# Shaping a minibinder against a TnsA endonuclease domain

Target, a TnsA endonuclease N-terminal domain-containing protein from unclassified Candidatus Rokubacteria: MPKKRPGQQGVEAIQFAHGTESEFARLLTFYGVPWQYEPTTFPLDWDDQGRVIEAFTPDFYLPDQDLYIELTTKEQRLITAKHRKIRKAQALHPDLKIRLLSRKDCLALARKFGWRKGTTDNPRE

Starting binder, 63 residues: SKKEKLRILKEKAKQIDENYARDLREAARRGLGKNPEYIRAIKKKDFLQMLMVLTEIFEVKNQ

Folding the sequences together gives this model.
Amino acid sequence: MPKKRPGQQGVEAIQFAHGTESEFARLLTFYGVPWQYEPTTFPLDWDDQGRVIEAFTPDFYLPDQDLYIELTTKEQRLITAKHRKIRKAQALHPDLKIRLLSRKDCLALARKFGWRKGTTDNPRE
Amino acid sequence: SKKEKLRILKEKAKQIDENYARDLREAARRGLGKNPEYIRAIKKKDFLQMLMVLTEIFEVKNQ
Repeated sequence: MPKKRPGQQGVEAIQFAHGTESEFARLLTFYGVPWQYEPTTFPLDWDDQGRVIEAFTPDFYLPDQDLYIELTTKEQRLITAKHRKIRKAQALHPDLKIRLLSRKDCLALARKFGWRKGTTDNPRE
Repeated sequence: SKKEKLRILKEKAKQIDENYARDLREAARRGLGKNPEYIRAIKKKDFLQMLMVLTEIFEVKNQ
């Protein structure tokens, strides 16, 4: 059974996979955008016994936007695999909204709306 | 087409930036340029709009 973490958590309490996830969470928190980290795992495929053999857990859920956000790495193979999983999830759940945000674009958002170049912890400007 | 979709989305991103700059100028004219809650609301709106547009651009590029 996949693990869920319902509700909004403090950024410091979450073990993020990458620093970009931490930066994104801090931006969301600073602007008062509610978020949940990895709250839902979507089964995508099953074997003949009904066991789940493929699933997808987006990084963030934004409840006010009813939107899942998955932060991507820069490797194209992983991006292609994630798109395939997202298409499967949306075929199974037509109203599901999942979007990919590249690490490059996440850093660009952080620079524009939060952190100056060369600083990590203090939103500026 | 993919090229046309990207052109439209990049123009949308430019419009979002122009609207943001306009909102900040209006806040200054109203004497609210130093009001942290008012300025944060403007930035929140621009942040969310830009987030959505960047995800849309990424989706189109990787179709």

The site on the target combines a hydrophobic patch, including Phe24, Leu27, Tyr31, Leu109 and Phe113, with strands carrying Leu67, Arg99 and Leu101. The binder lays helix 2 across both, while helix 1 reaches the target's Lys112. Every structure and binding effect here is predicted, not measured. Each variant is compared with the parent, the best design up to that point.

## The middle of helix 2

Q: Binder Asp46 rests against target Phe113. What does D46Y do?

A: The variant comes out level with the parent in the prediction and is not kept. Tyrosine touches the same residue, so the added ring apparently finds nothing new.

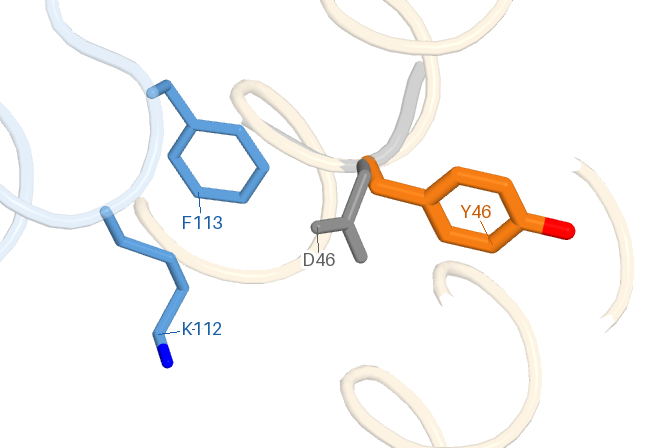
D46Y beside target Lys112 and Phe113, with the old side chain gray, the new one orange and target residues blue. The close-ups each come from a single predicted structure, whose polar contacts are dashed; the text follows the consensus of the predictions, so the two can differ.

Q: Binder Lys43 touches target Tyr31, and Phe47 sits among target Leu27, Leu28, Tyr31, Leu109 and Phe113. How do K43R and F47N fare together?

A: They come out far behind, with no reliable binding pose. A polar amide in such greasy surroundings is the likelier culprit, though it is not tested alone.

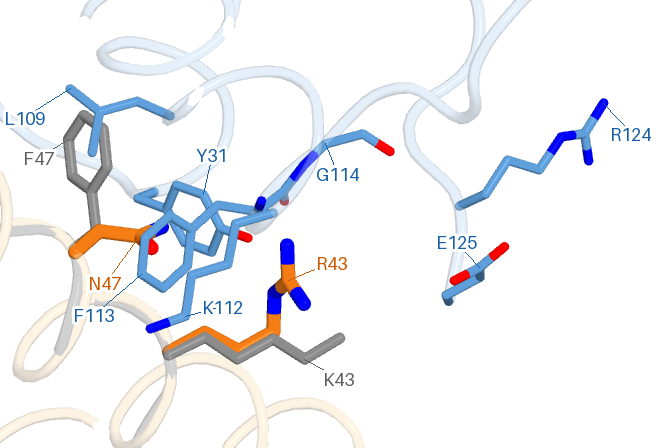
F47N and K43R overlaid on the parent's pose, near target Tyr31, Leu109 and Phe113.

Q: What about F47M, replacing the binder's ring in that same cluster?

A: This comes out ahead in the prediction and becomes the parent. Methionine keeps target Leu27, Tyr31 and Phe113 but leaves Leu28 and Leu109, and binder Lys44 loses a hydrogen bond to the target's Gly32 backbone. A flexible hydrophobic chain may fit more comfortably, but the contacts alone don't explain the gain.

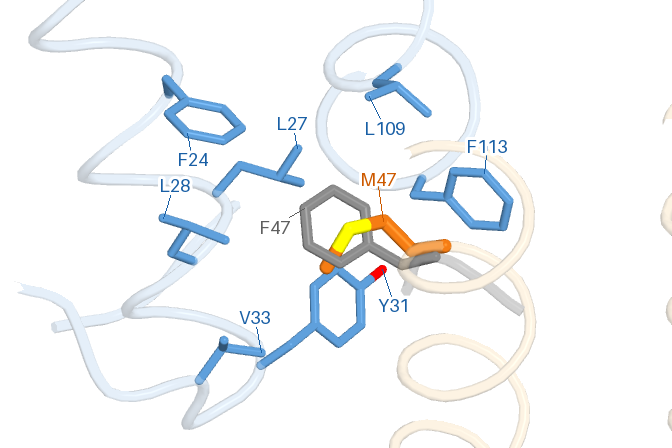
F47M among target Leu27, Leu28, Tyr31, Leu109 and Phe113.

Q: Binder Lys44 lies on target Tyr31 and Val33, and Leu54 on target Asp105 and Leu109. What follows from K44D with L54F?

A: The pair falls far behind, and the model cannot place the binder with confidence. Aspartate lacks lysine's long stem for packing, which may matter, but either mutation could be responsible.

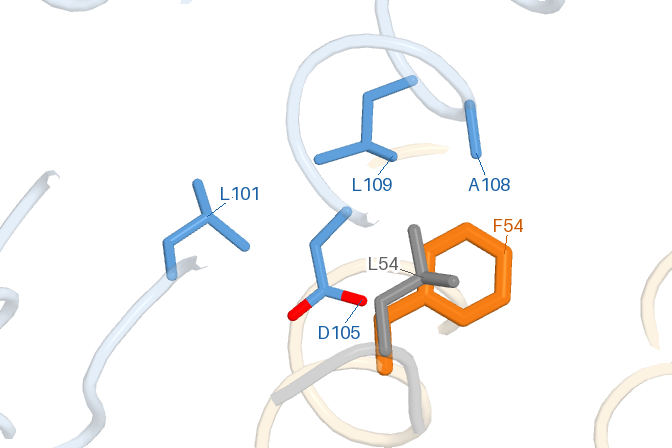
L54F near target Asp105, Ala108 and Leu109.

Q: And D46A with L54Y, where the binder meets target Phe113 and the Asp105/Leu109 pair, respectively?

A: The prediction puts this variant ahead, so both mutations join Met47 in the parent. Their partners are unchanged. Alanine removes a charge beside an aromatic ring, and tyrosine may suit a partly polar surface, but the credit cannot be divided.

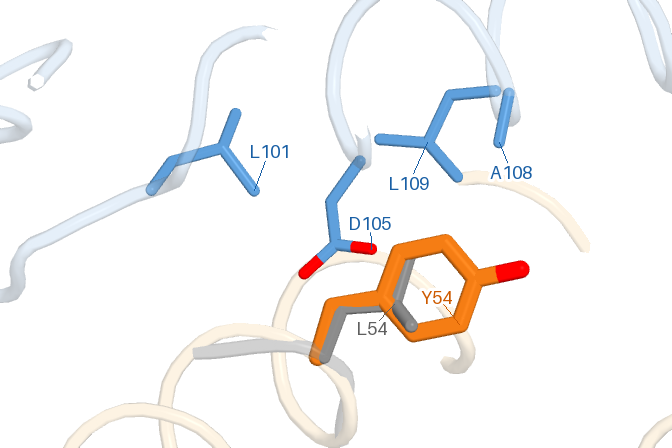
L54Y beside target Asp105, Ala108 and Leu109.

## Along helix 2, from the hydrophobic patch to the strands

Q: Near the binder's C-terminus, Asn62 touches target Ile79 and His83. Does N62H matter?

A: It finishes about even, and the parent stays. Histidine keeps only Ile79, suggesting that the His83 contact contributes little.

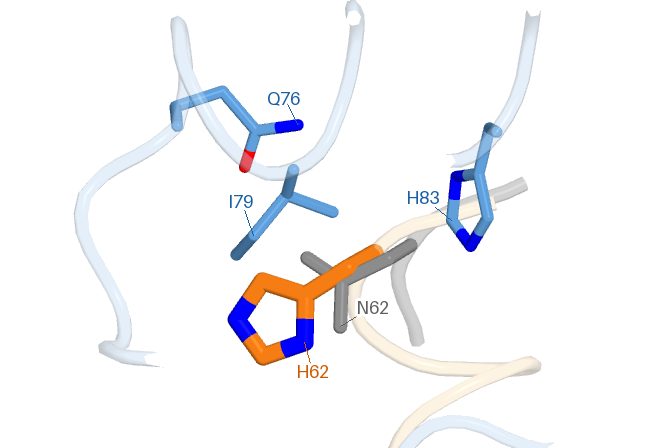
N62H near target Gln76, Ile79 and His83.

Q: Binder Leu51 nestles against target Phe24, Leu101 and Leu109, while Tyr54 covers target Asp105 and Leu109. What happens with L51W and Y54M?

A: The variant lands far behind in the prediction. Met54 keeps the same partners, but Trp51 trades target Phe24 and Leu101 for Leu62, Leu67 and Ile69. Tryptophan may be too large for leucine's place, although losing the tyrosine could also hurt.

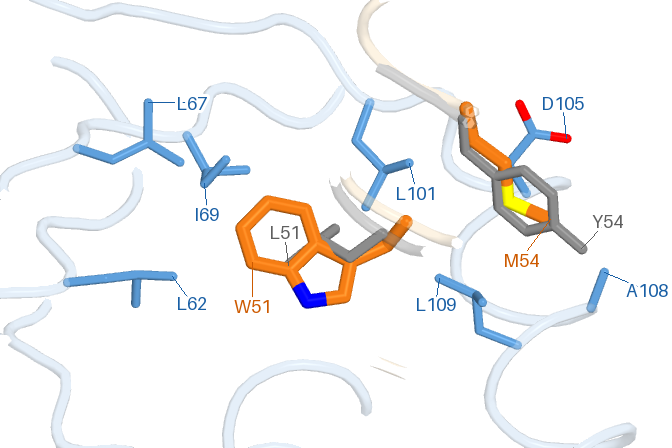
L51W and Y54M with target Leu62, Leu67, Ile69, Asp105 and Leu109.

Q: How does K43R do alone, where the binder's lysine leans on target Tyr31?

A: It ties with the parent and is set aside. Arginine adds hydrogen bonds to target Tyr31 and the Phe113 backbone and touches Phe113 and Pro123, all without a predicted benefit. Its tolerance here points to F47N as the trouble in the earlier pair.

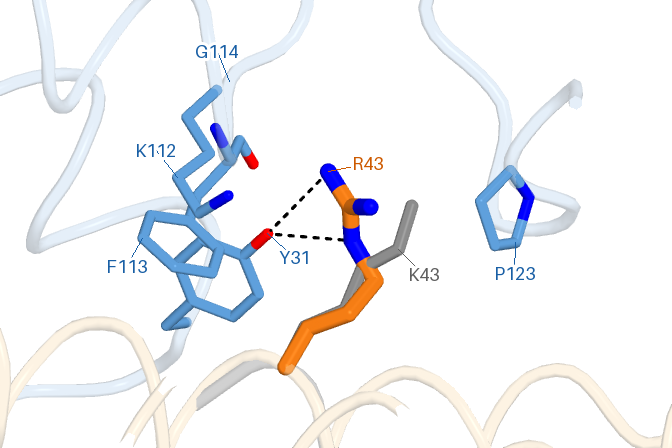
K43R near target Tyr31, Phe113 and Pro123.

Q: Binder Lys44 meets target Tyr31 and Val33, and Phe58 sits among target Thr72, Ile79, Leu100 and Ser102. What do K44Y and F58Y bring?

A: Together they come out far behind. Both tyrosines keep the old partners, while binder Thr55 loses its hydrogen bond to target Arg99. A hydroxyl may be awkward to accommodate at 58, but this pair cannot establish that.

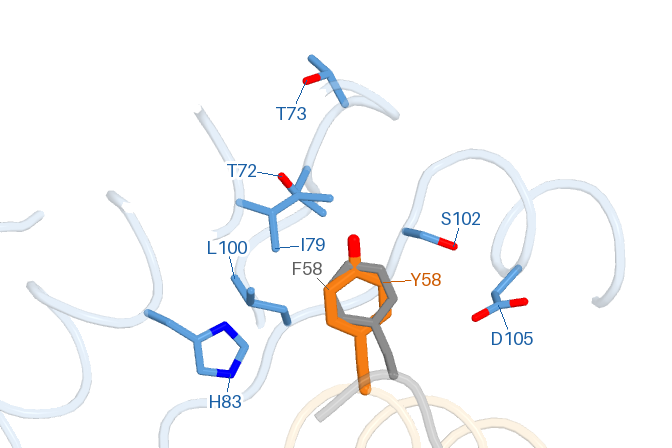
F58Y among target Thr72, Ile79, Leu100 and Ser102.

Q: Binder Met52 rests on target Leu67. What is the effect of M52E?

A: The prediction is essentially unchanged, and Met52 stays. Glutamate only grazes target Arg99, which loses its hydrogen bond with binder Thr55 and its salt bridge with binder Glu56. Those links appear dispensable here.

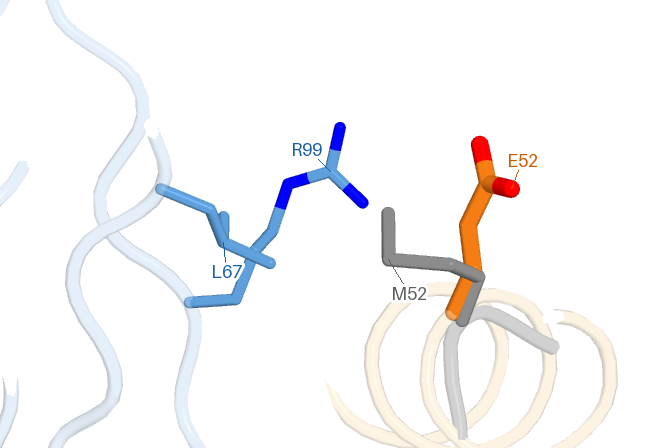
M52E near target Leu67 and Arg99.

Q: Binder Thr55 hydrogen-bonds to target Arg99 and touches Leu100 and Leu101, while binder Glu59 just brushes Arg99. How does T55E with E59N compare?

A: It comes out behind. Glu55 takes over the salt bridge to target Arg99 from binder Glu56, and Asn59 hydrogen-bonds to target His83 and the Leu100 backbone. However, binder residue 55 leaves target Leu100, and binder Leu51 leaves target Leu101. The new polar bonds may not repay that lost packing.

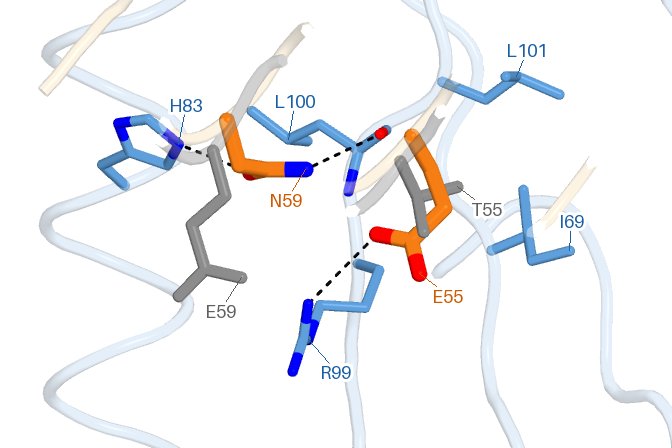
T55E and E59N with target His83, Arg99, Leu100 and Leu101.

## Both helices and the edges of the site

Q: In the parent, helix 1 sets Tyr20 against target Phe113. What does Y20F change?

A: The two designs come out level, so tyrosine remains. Phenylalanine makes the same contact, implying that the hydroxyl adds little.

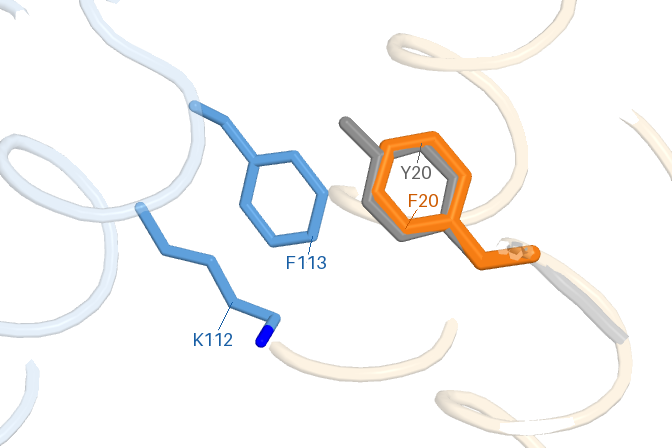
Y20F beside target Lys112 and Phe113.

Q: Binder Ala46 touches target Phe113, and Leu51 contacts target Phe24, Leu101 and Leu109. What comes of A46Q with L51F?

A: The prediction places this far behind, and the pose shifts. Gln46 has no stable partner, and Phe51 exchanges target Leu101 for Leu27 and Leu28. Binder Asp17, Tyr20 and Arg40 also lose contacts. As with tryptophan, a ring at 51 may disturb the fit, though neither is tested alone.

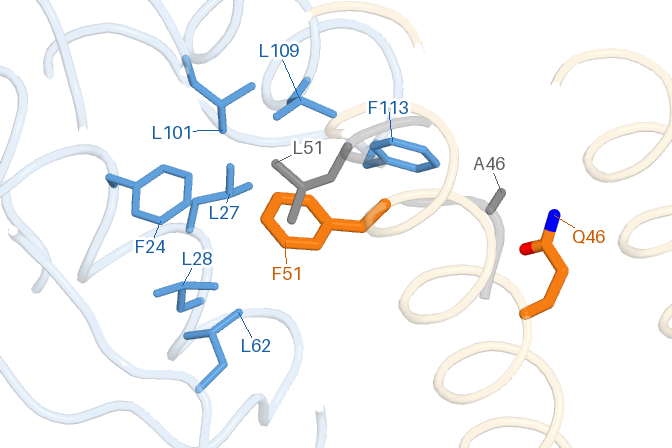
L51F and A46Q with target Phe24, Leu27, Leu28, Leu101 and Phe113.

Q: How does K44Y fare by itself, replacing the binder's lysine on target Tyr31 and Val33?

A: It comes out behind. Tyrosine keeps both partners, so the contacts offer no clear explanation; lysine's charge or flexibility may matter. The drop is smaller than with F58Y included, suggesting that F58Y carries its own cost.

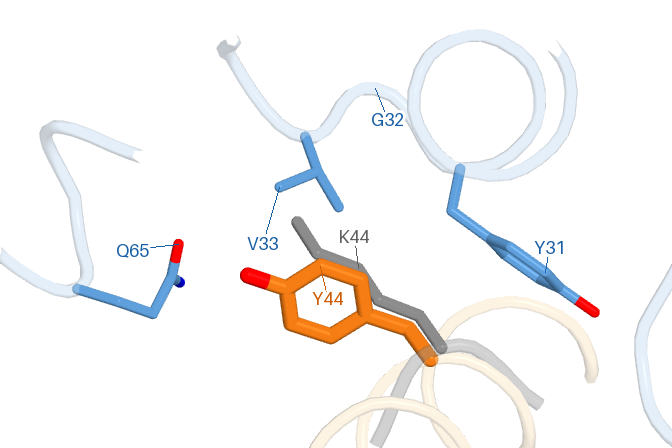
K44Y near target Tyr31, Gly32 and Val33.

Q: Binder Glu37 has no lasting contact with the target. Does E37D register?

A: The variant runs even with the parent and is not adopted. Aspartate also stays clear of the target and preserves the charge, which probably explains the tie.

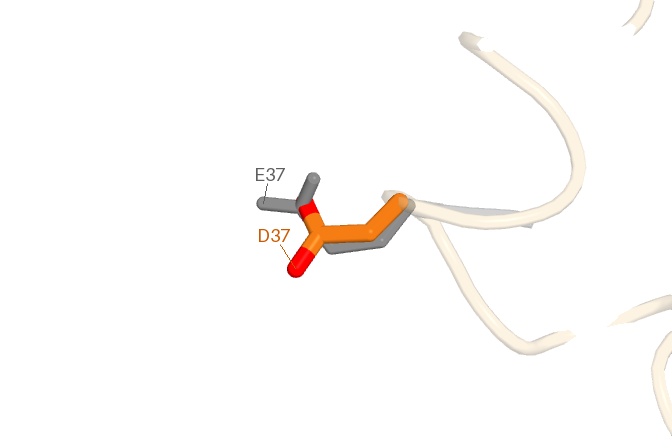
E37D, with no target residue close enough to draw.

Q: Binder Arg40 lies on target Phe30 and Tyr31, and Lys44 on target Tyr31 and Val33. What about R40E with K44D?

A: This pair ends up far behind in the prediction. Glu40 scarcely reaches Phe30, and Asp44 retains only Tyr31. Long, positive side chains plausibly suit this aromatic edge better than shorter acids do.

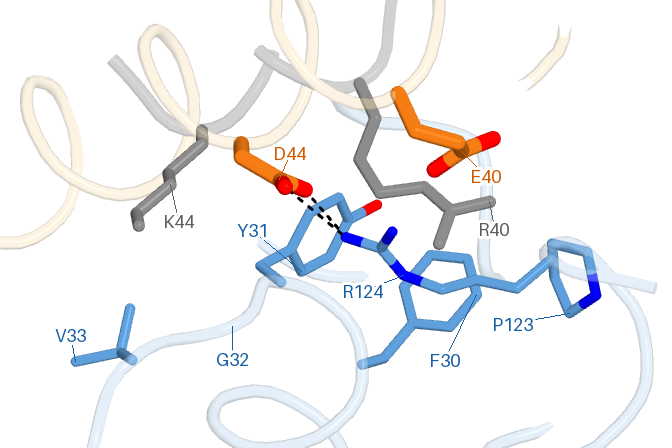
K44D and R40E near target Phe30, Tyr31 and Val33.

Q: What does N62S do where the binder's asparagine meets target Ile79 and His83?

A: It comes out about the same, leaving the parent in place. Serine keeps Ile79, while binder Glu59 picks up a hydrogen bond to target His83. This position again looks permissive.

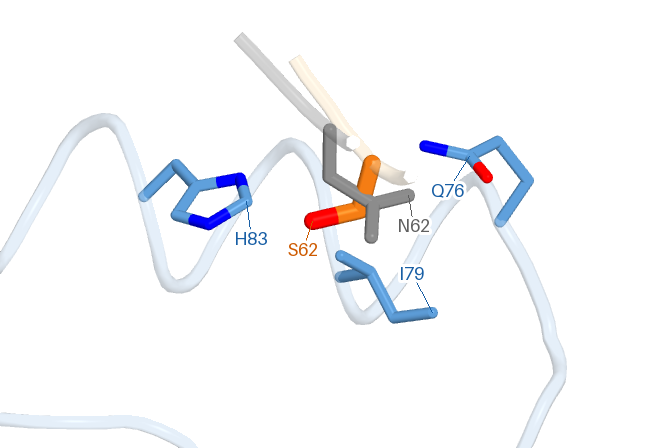
N62S near target Gln76, Ile79 and His83.

Q: Binder Asp17 forms a salt bridge with target Lys112, and Ala46 touches target Phe113. How do D17L and A46E fare?

A: They come out far behind, in a different pose. Leu17 now touches target Tyr31, and Glu46 sits near the like-charged target Asp64. Losing the salt bridge may unsettle the original arrangement, but the two effects are not separated.

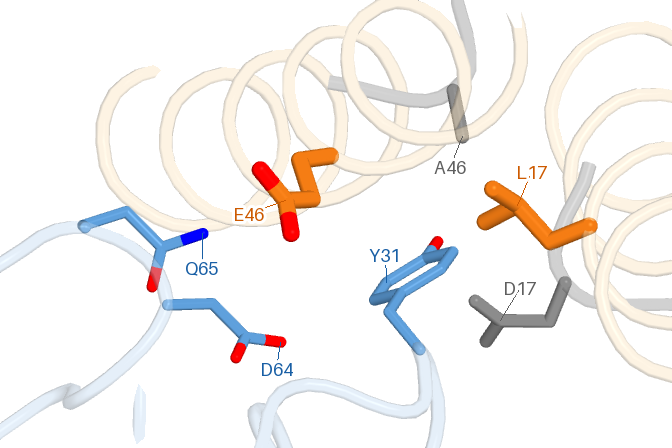
A46E and D17L near target Tyr31, Asp64 and Gln65, with the parent overlaid on the new pose.

## What this target wants

The best design carries D46A, F47M and L54Y. It comes out ahead of the starting binder, with a confidently predicted interface.

Its sequence: SKKEKLRILKEKAKQIDENYARDLREAARRGLGKNPEYIRAIKKKAMLQMLMVYTEIFEVKNQ

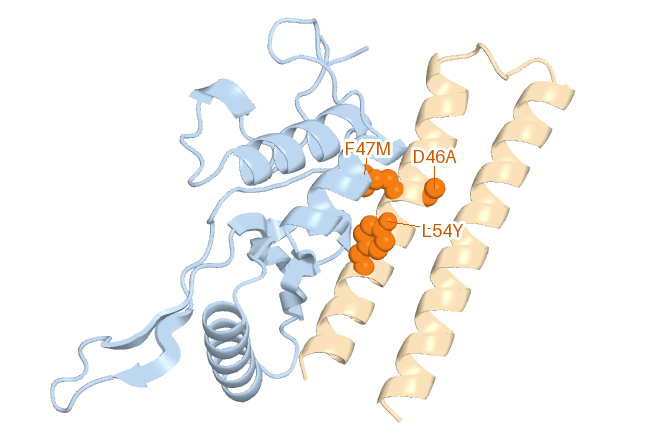
The final complex, with the target pale blue, the binder pale orange and the mutated side chains as orange spheres.

The predictions favor a hydrophobic stripe along binder helix 2: flexible methionine at 47 against target Leu27, Tyr31 and Phe113, leucine at 51 against target Phe24, Leu101 and Leu109, and phenylalanine at 58 beside target Ile79 and Leu100. Binder Ala46 and Tyr54 are favored as a pair, and compact Thr55 is worth keeping against the strands.

At the edges, they favor binder Arg40 and Lys44 over target Tyr31, and keeping binder Asp17 opposite target Lys112. Binder positions 20, 37, 43, 52 and 62 tolerate the substitutions tried.

The predictions argue against tyrosine at binder position 44. On evidence from paired mutations, they also discourage asparagine at 47, large rings at 51, tyrosine at 58 and acids at 40 and 44. Extra hydrogen bonds are no guarantee of better predicted binding, and preserving the central packing appears to count for more.